The target is an iron ABC transporter substrate-binding protein from an unclassified Picosynechococcus, or possibly one domain of it: MANITYVPANKDVIAADGANLREKALQNGVDLYTFGGKLMNCGGVGQCGTCIVEILEGMENLSPKTDFEERRLKRKPPTYRLACQTLAHGDVVVKTKP

The starting binder is an antibody Fv: VH: QVQLVQSGAEVKKPGASVKVSCKAFGYISDDYFIHWVRQAPGQGLEWVGWILMSTGKTKYAQKFQGRVTMTRDTSISTAYMELSRLRSDDTAVYYCARDDVFPEQDLSIVWGQGTMVTVSS VL: DIQMTQSPSSVSASVGDRVTIACRASQDIIKLLNWYQQRPGKAPQLLIYAADKLASGVPSRFSGSGSGTDFTLTINSLQPEDFATYYCQQTYSSVRTFGGGTKLEIK

Binder residues carry the prefix VH or VL, and numbering is sequential along each chain. All structures and outcomes here are computed predictions, untested by experiment.

The site centres on target Leu56 to Glu60, a stretch that mixes nonpolar and acidic side chains. VH Phe33, VH Trp50 and VL Arg96 surround target Glu57, while VL loops cover target Met59, Glu60, Pro78 and Thr79. The VH loops also reach target Val93, Lys95 and the segment from Asn3 to Asn10. The starting Fv serves as the first lead.

## Round 1

Against the current lead, the VL Tyr92→Asn variant loses heavily on predicted affinity. In CDR-L3, the tyrosine rests against target Met59 and Glu60. The variant has no reliable modelled pose, but a small polar amide probably cannot replace the broad surface that the ring offers to methionine.

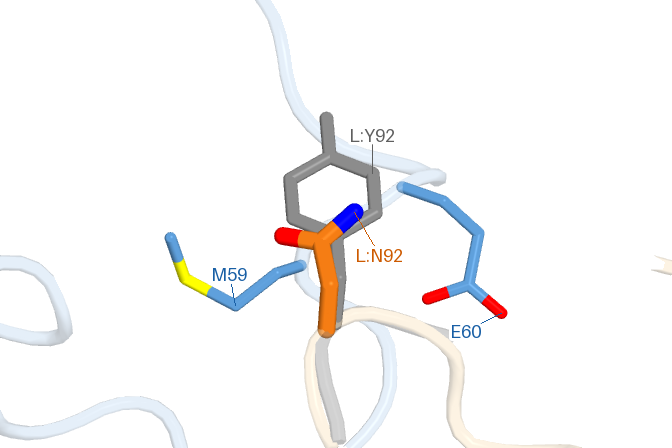
VL Tyr92→Asn beside target Met59 and Glu60, with the old side chain gray, the new one orange and target residues blue. Here and below, any dashes link polar atoms that lie close in one sampled model; the text goes by what most predictions agree on, which may be fewer bonds.

## Round 2

Relative to the current lead, VH Trp50→Asn with VH Val101→Ser is predicted to make a far poorer binder. The CDR-H2 tryptophan lies against target Glu57 and hydrogen-bonds to it, while the CDR-H3 valine touches target Leu56 and Lys95. Both substitutions remove nonpolar surface, a plausible cost, although the variant cannot be placed with confidence and their shares are unknown.

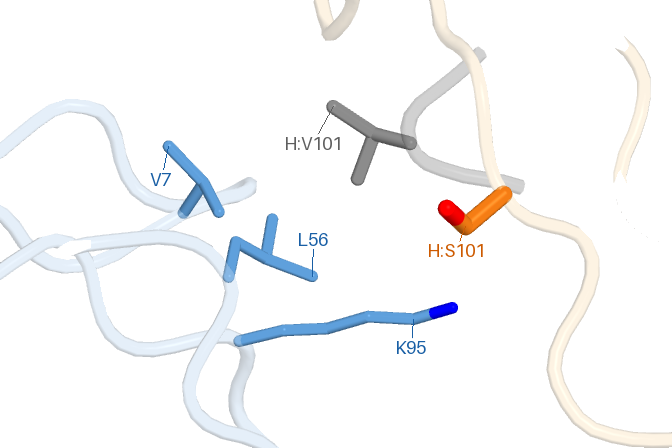
VH Val101→Ser, laid onto the earlier design's pose, with target Val7, Leu56 and Lys95.

## Round 3

The computed reading of VH Leu52→Ile with VL Ser93→Asn is a probable large loss in affinity. The CDR-H2 leucine only grazes target Thr5, Val7 and Val93, and the CDR-L3 serine hydrogen-bonds to target Glu60. Both changes look conservative, yet no dependable pose emerges. The old contacts do not explain so large an effect.

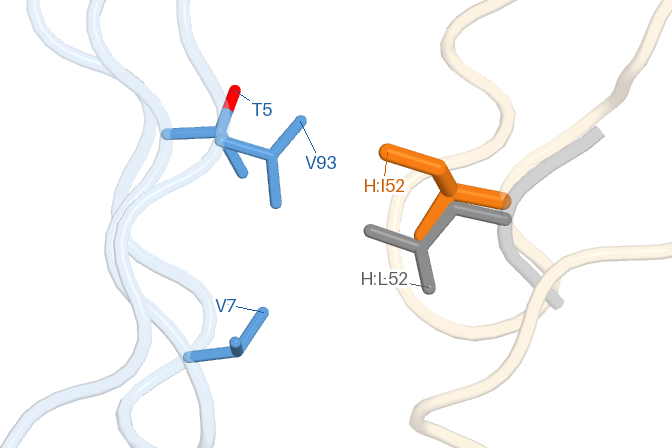
VH Leu52→Ile, superimposed on the earlier pose, with target Thr5, Val7 and Val93.

## Round 4

For VH Ser54→Thr with VL Ser94→Phe, the predicted verdict is a severely impaired binder. The VH serine, in CDR-H2, hydrogen-bonds to target Asn10. The VL serine, in CDR-L3, bonds to the backbone of target Gly58 and uses its own backbone to reach target Glu60. Added bulk may crowd these close approaches, but the new geometry is uncertain.

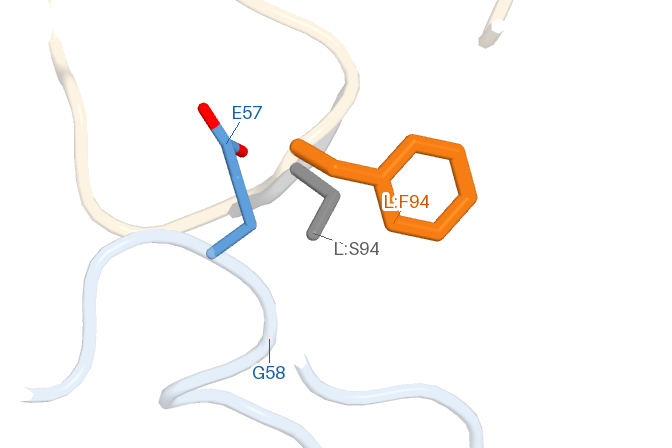
VL Ser94→Phe near target Glu57 and Gly58.

## Round 5

For VH Val101→Asn with VL Arg96→Asn, the predicted outcome is a large loss of affinity. The CDR-L3 arginine forms a salt bridge with target Glu57, which a neutral amide cannot reproduce. The other asparagine puts a polar group where valine meets target Leu56. Either change could account for the lack of a credible complex.

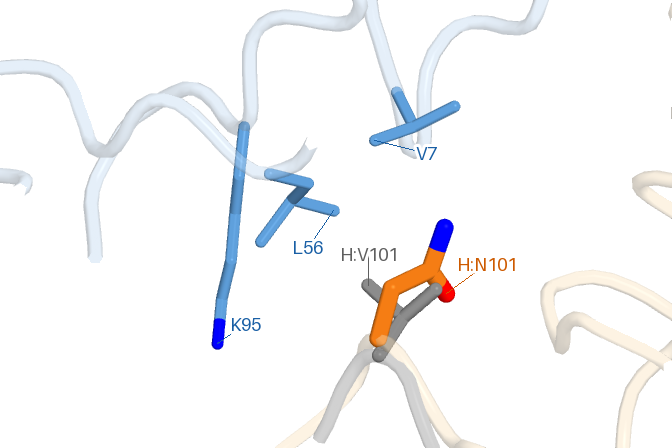
VH Val101→Asn, overlaid on the earlier pose, with target Val7, Leu56 and Lys95.

## Round 6

Against the current lead, the variant with VH Trp50→His and VH Leu52→Tyr loses by a wide margin on modelled affinity. Within CDR-H2, the ring facing target Glu57 shrinks while the residue near target Val7 grows. No trustworthy pose results, so a mismatch of shape remains an inference.

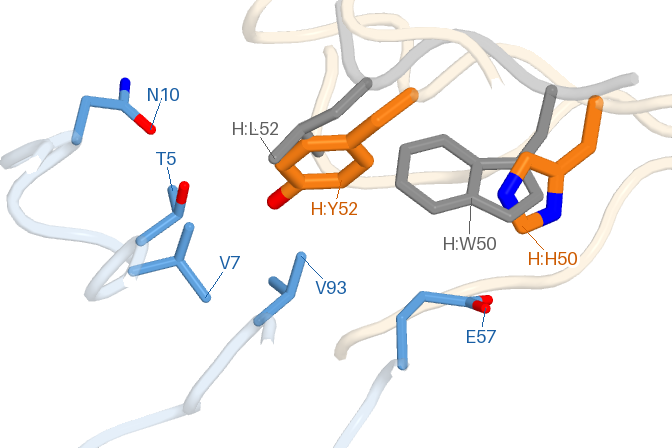
VH Trp50→His and VH Leu52→Tyr with target Thr5, Val7, Asn10, Glu57 and Val93.

## Round 7

Relative to the current lead, VH Gln105→Pro with VL Ser93→Ala is expected to make a roughly equivalent binder. Neither residue at VH position 105, in CDR-H3, holds a lasting target contact. The alanine gives up the serine's hydrogen bond to target Glu60 and merely brushes that residue. The bond appears dispensable, perhaps because water can replace it. The lead is unchanged.

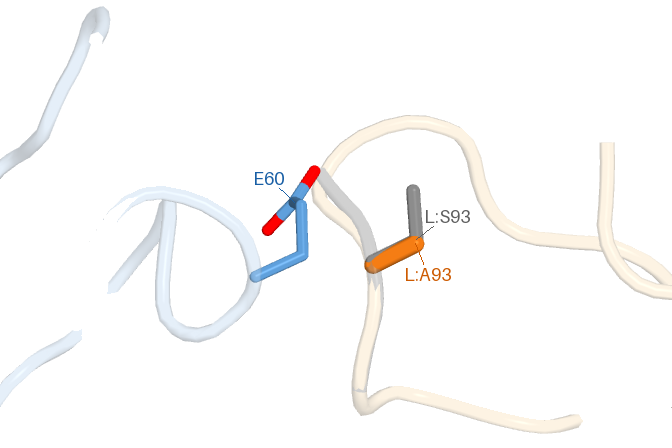
VL Ser93→Ala beside target Glu60.

## Round 8

The prediction for VH Phe102→Leu with VL Arg96→Ile reads as a probable steep loss in affinity. The CDR-H3 phenylalanine lies against target Pro8 and Lys95, and the arginine pairs with target Glu57. The variant surrenders both an aromatic face and a complementary charge, and its position on the target is unresolved.

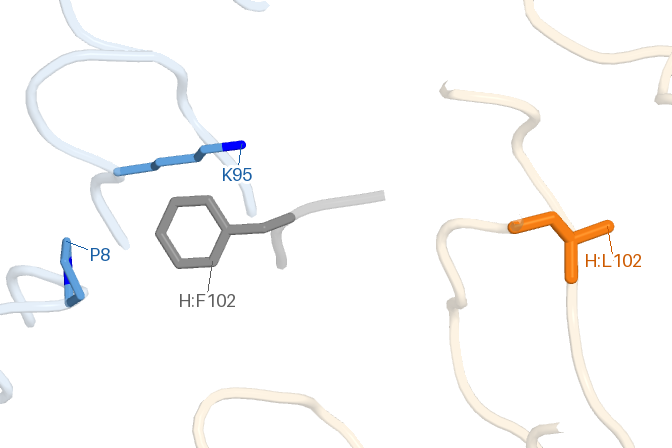
VH Phe102→Leu, laid onto the earlier pose, with target Pro8 and Lys95.

## Round 9

For VH Lys57→Asn with VH Phe102→Pro, the computed verdict is a greatly impaired binder. The CDR-H2 lysine hydrogen-bonds to target Asn3 and Thr5 and leans on target Val93. Asparagine may be too short for that role, while proline removes a ring face and restricts the CDR-H3 backbone. No reliable pose is available to test either explanation.

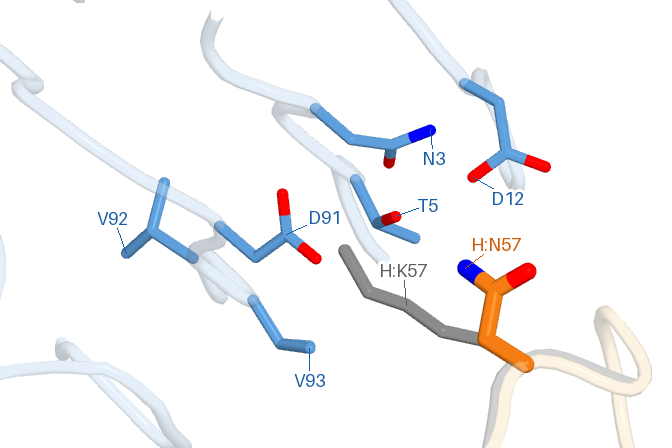
VH Lys57→Asn, superimposed on the earlier pose, with target residues including Asn3, Thr5 and Val93.

## Round 10

For VH Ser54→Asn, the predicted outcome is a large loss of affinity. This single substitution replaces the hydroxyl that bonds to target Asn10 and leaves the complex poorly defined. Asparagine can also form hydrogen bonds, so the serine's small size and geometry probably matter more than polarity alone.

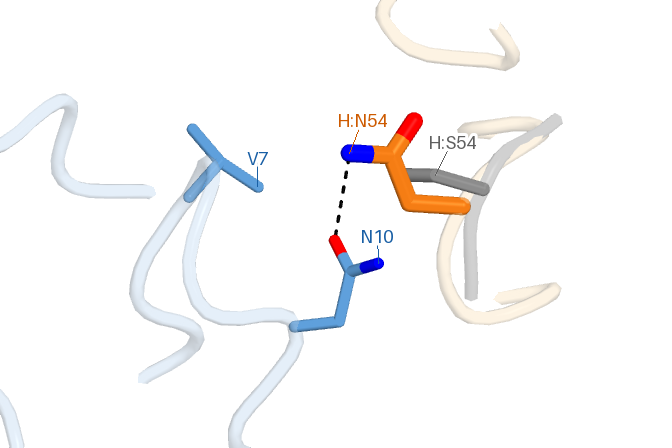
VH Ser54→Asn near target Val7 and Asn10.

## Round 11

Against the current lead, VH Phe102→Leu alone loses heavily on predicted affinity. Even with VL Arg96 intact, unlike in round 8, no convincing pose is found. Leucine stays hydrophobic, which suggests that the reach or flat face of phenylalanine is what suits target Pro8 and Lys95. The starting Fv remains the lead.

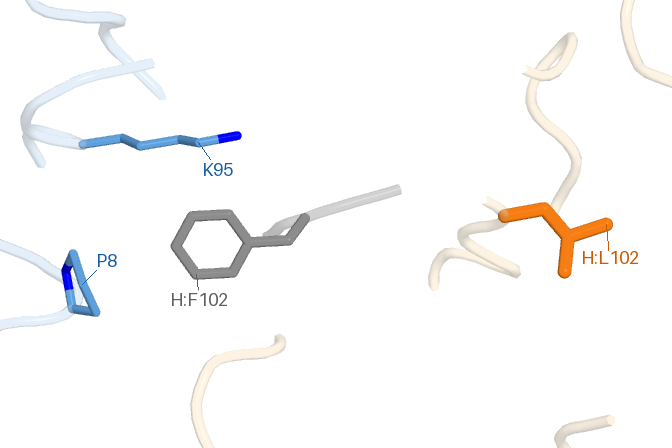
VH Phe102→Leu, overlaid on the earlier pose, beside target Pro8 and Lys95.

## Round 12

Relative to the current lead, VH Asp31→Tyr is predicted to make a far better binder. The CDR-H1 aspartate scarcely reaches target Pro8. Tyrosine lies against target Pro8 and Asn10 and hydrogen-bonds to both, through the backbone in the case of the proline. A ring tipped with a hydroxyl seems well matched to this partly nonpolar, partly polar patch. The variant becomes the lead.

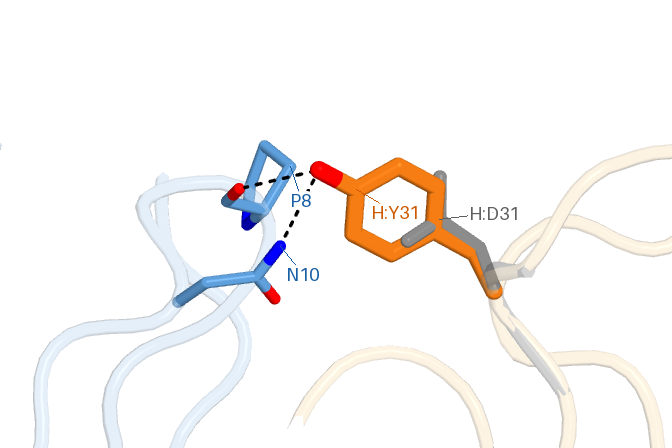
VH Asp31→Tyr with target Pro8 and Asn10.

## Round 13

The modelled reading of VH Phe33→Tyr with VH Lys59→Asn is a probable loss in affinity. In CDR-H1, tyrosine adds a hydrogen bond to target Glu57 but gives up the packing against target Leu56. In CDR-H2, asparagine drops a faint contact with target Asp91. Elsewhere, VL Ser94 gains a bond to target Glu57 and VH Lys57 loses its bond to target Thr5. The new bonds apparently fail to repay the losses, and neither substitution is kept.

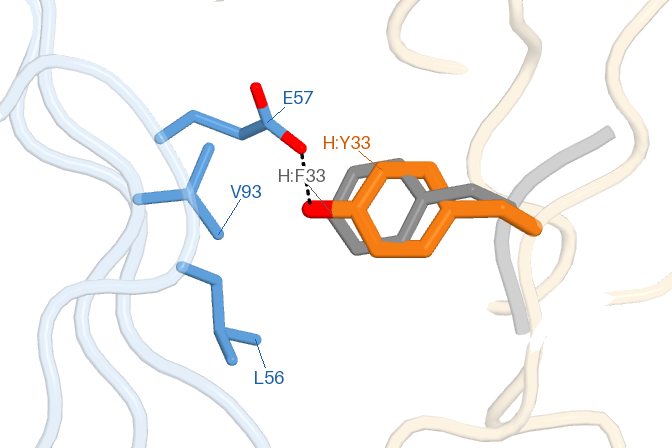
VH Phe33→Tyr with target Leu56, Glu57 and Val93.

## Round 14

For VH Ser29→Asn with VH Glu104→Pro, the predicted verdict is an improved binder. These positions, in CDR-H1 and CDR-H3 respectively, make no persistent target contact before or after, so contacts do not explain the gain. Proline might stiffen its loop, or removing a negative charge might help near an acidic site. Both substitutions are carried forward.

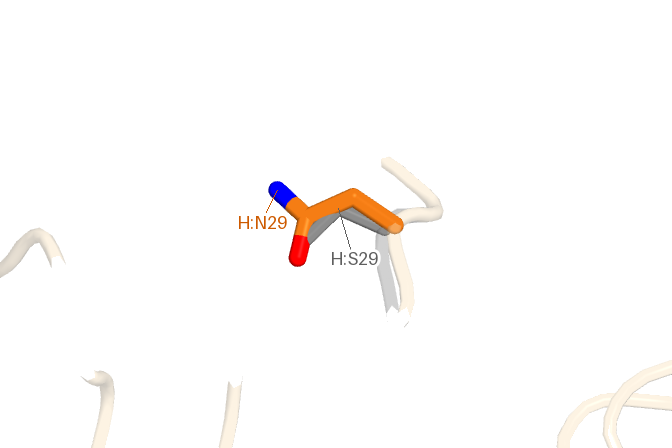
VH Ser29→Asn, with no target residue near enough to be drawn.

## Round 15

For VH Asp99→Arg with VH Leu107→Lys, the predicted outcome is a gain of affinity. Neither original CDR-H3 residue engages the target steadily. The arginine now forms a salt bridge with target Glu57 and a hydrogen bond to the backbone of target Leu56, and VL Ser94 also gains a bond to that glutamate. The lysine finds no partner. The charge reversal is the likelier cause, though it is not tested alone. Both substitutions join the lead.

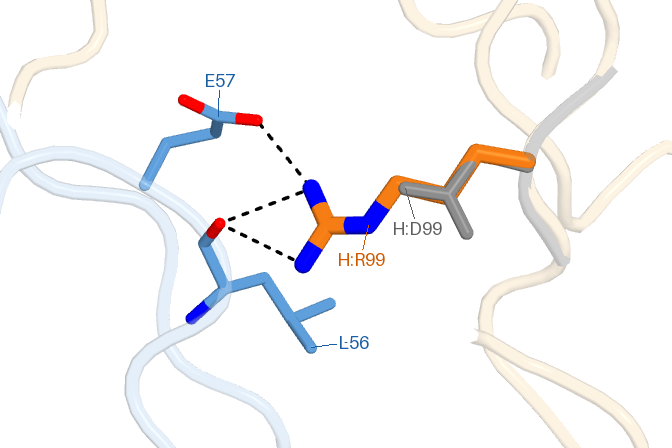
VH Asp99→Arg with target Leu56 and Glu57.

## Round 16

Against the current lead, the variant with VH Ser54→Lys and VL Leu32→Phe loses badly on computed affinity. In CDR-L1, phenylalanine keeps the contacts with target Met59 and Thr79 and adds target Pro78. The lysine, however, loses the serine's bond to target Asn10, and VH Tyr31 lets go of that residue too. Round 10 makes the serine's replacement the stronger suspect, without clearing the phenylalanine. The lead stands.

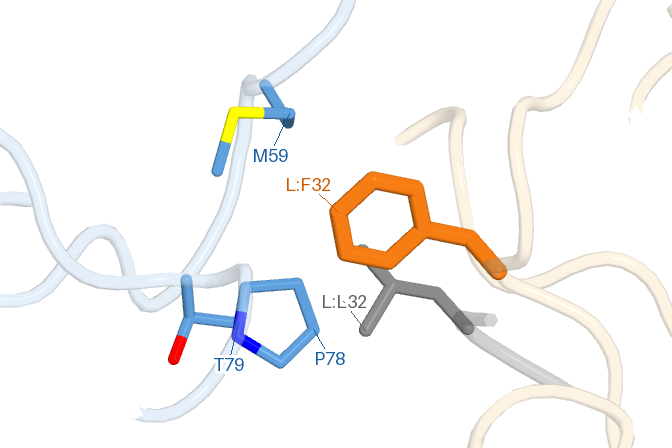
VL Leu32→Phe with target Met59, Pro78 and Thr79.

## Round 17

Relative to the current lead, VH Phe102→Asp with VL Ser94→Asp is expected to make a poorer binder. The VH aspartate gains a salt bridge with target Lys95 but leaves target Pro8. The VL aspartate still bonds to the backbone of target Gly58, but puts a like charge beside target Glu57, where serine offered a hydrogen bond. VL Ala50 replaces VL Ile30 against target Pro78, and VL Tyr92 gains a backbone bond with target Glu60. Repulsion and lost packing plausibly outweigh the additions, and the pair is set aside.

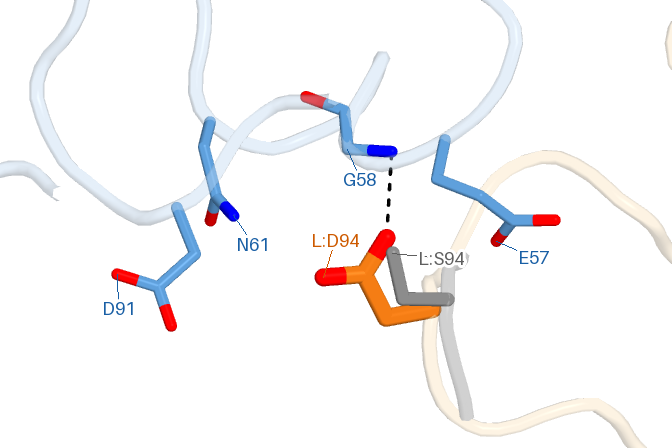
VL Ser94→Asp with target Glu57, Gly58, Asn61 and Asp91.

## Round 18

The prediction for VH Tyr31→Met with VH Gln105→Arg reads as probably no real difference in affinity. Methionine still rests on target Pro8 but lacks the tyrosine's hydrogen bonds and its contact with target Asn10. Arginine loses a bond to target Glu54 that the glutamine makes in this lead. Covering the proline may therefore be the main task of VH position 31, unless the substitutions offset each other. The lead is retained.

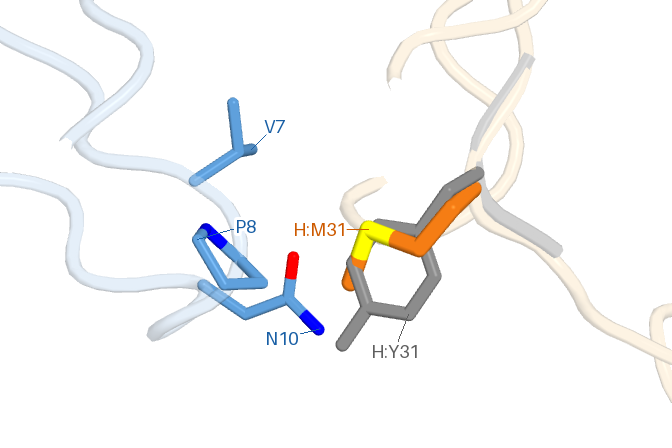
VH Tyr31→Met with target Val7, Pro8 and Asn10.

## The resulting design

The best design is the lead from round 15, carrying VH Ser29→Asn, Asp31→Tyr, Asp99→Arg, Glu104→Pro and Leu107→Lys, with VL unchanged. It is predicted to bind far better than the starting Fv, and its interface is modelled with confidence.

Its sequence is: VH: QVQLVQSGAEVKKPGASVKVSCKAFGYINDYYFIHWVRQAPGQGLEWVGWILMSTGKTKYAQKFQGRVTMTRDTSISTAYMELSRLRSDDTAVYYCARRDVFPPQDKSIVWGQGTMVTVSS VL: DIQMTQSPSSVSASVGDRVTIACRASQDIIKLLNWYQQRPGKAPQLLIYAADKLASGVPSRFSGSGSGTDFTLTINSLQPEDFATYYCQQTYSSVRTFGGGTKLEIK

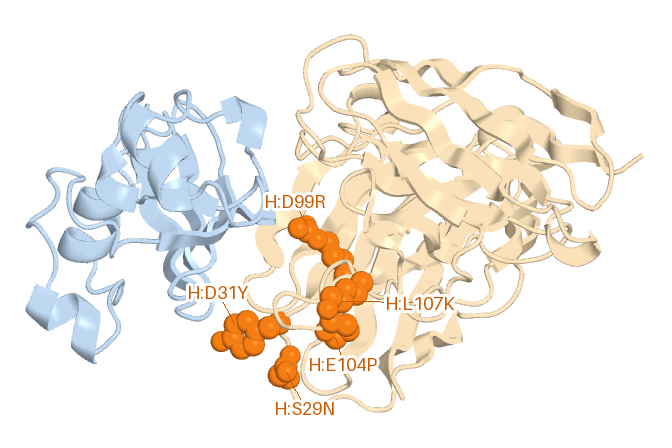
The whole final complex, with the target pale blue, the binder pale orange and side chains that differ from the start as orange spheres.

## What the target asks of a binder

Around target Glu57, the predictions favor positive charge flanked by aromatic rings: VH Arg99 and VL Arg96 for salt bridges, VH Phe33 and VH Trp50 for packing, and a small neutral donor at VL Ser94. Nearby, nonpolar VH Val101 covers target Leu56, and the long VH Lys57 reaches target Asn3 and Thr5. These preferences rest on contacts and paired substitutions.

Single substitutions give firmer support to aromatic rings at VL Tyr92, against target Met59, and VH Phe102, against target Pro8 and Lys95. They also favor serine at VH position 54 and tyrosine over aspartate at VH position 31, where methionine may serve as well.

The predictions argue against enlarging VH Ser54, shrinking the contacting rings, placing an acid beside target Glu57, or trading established nonpolar packing for an extra polar bond.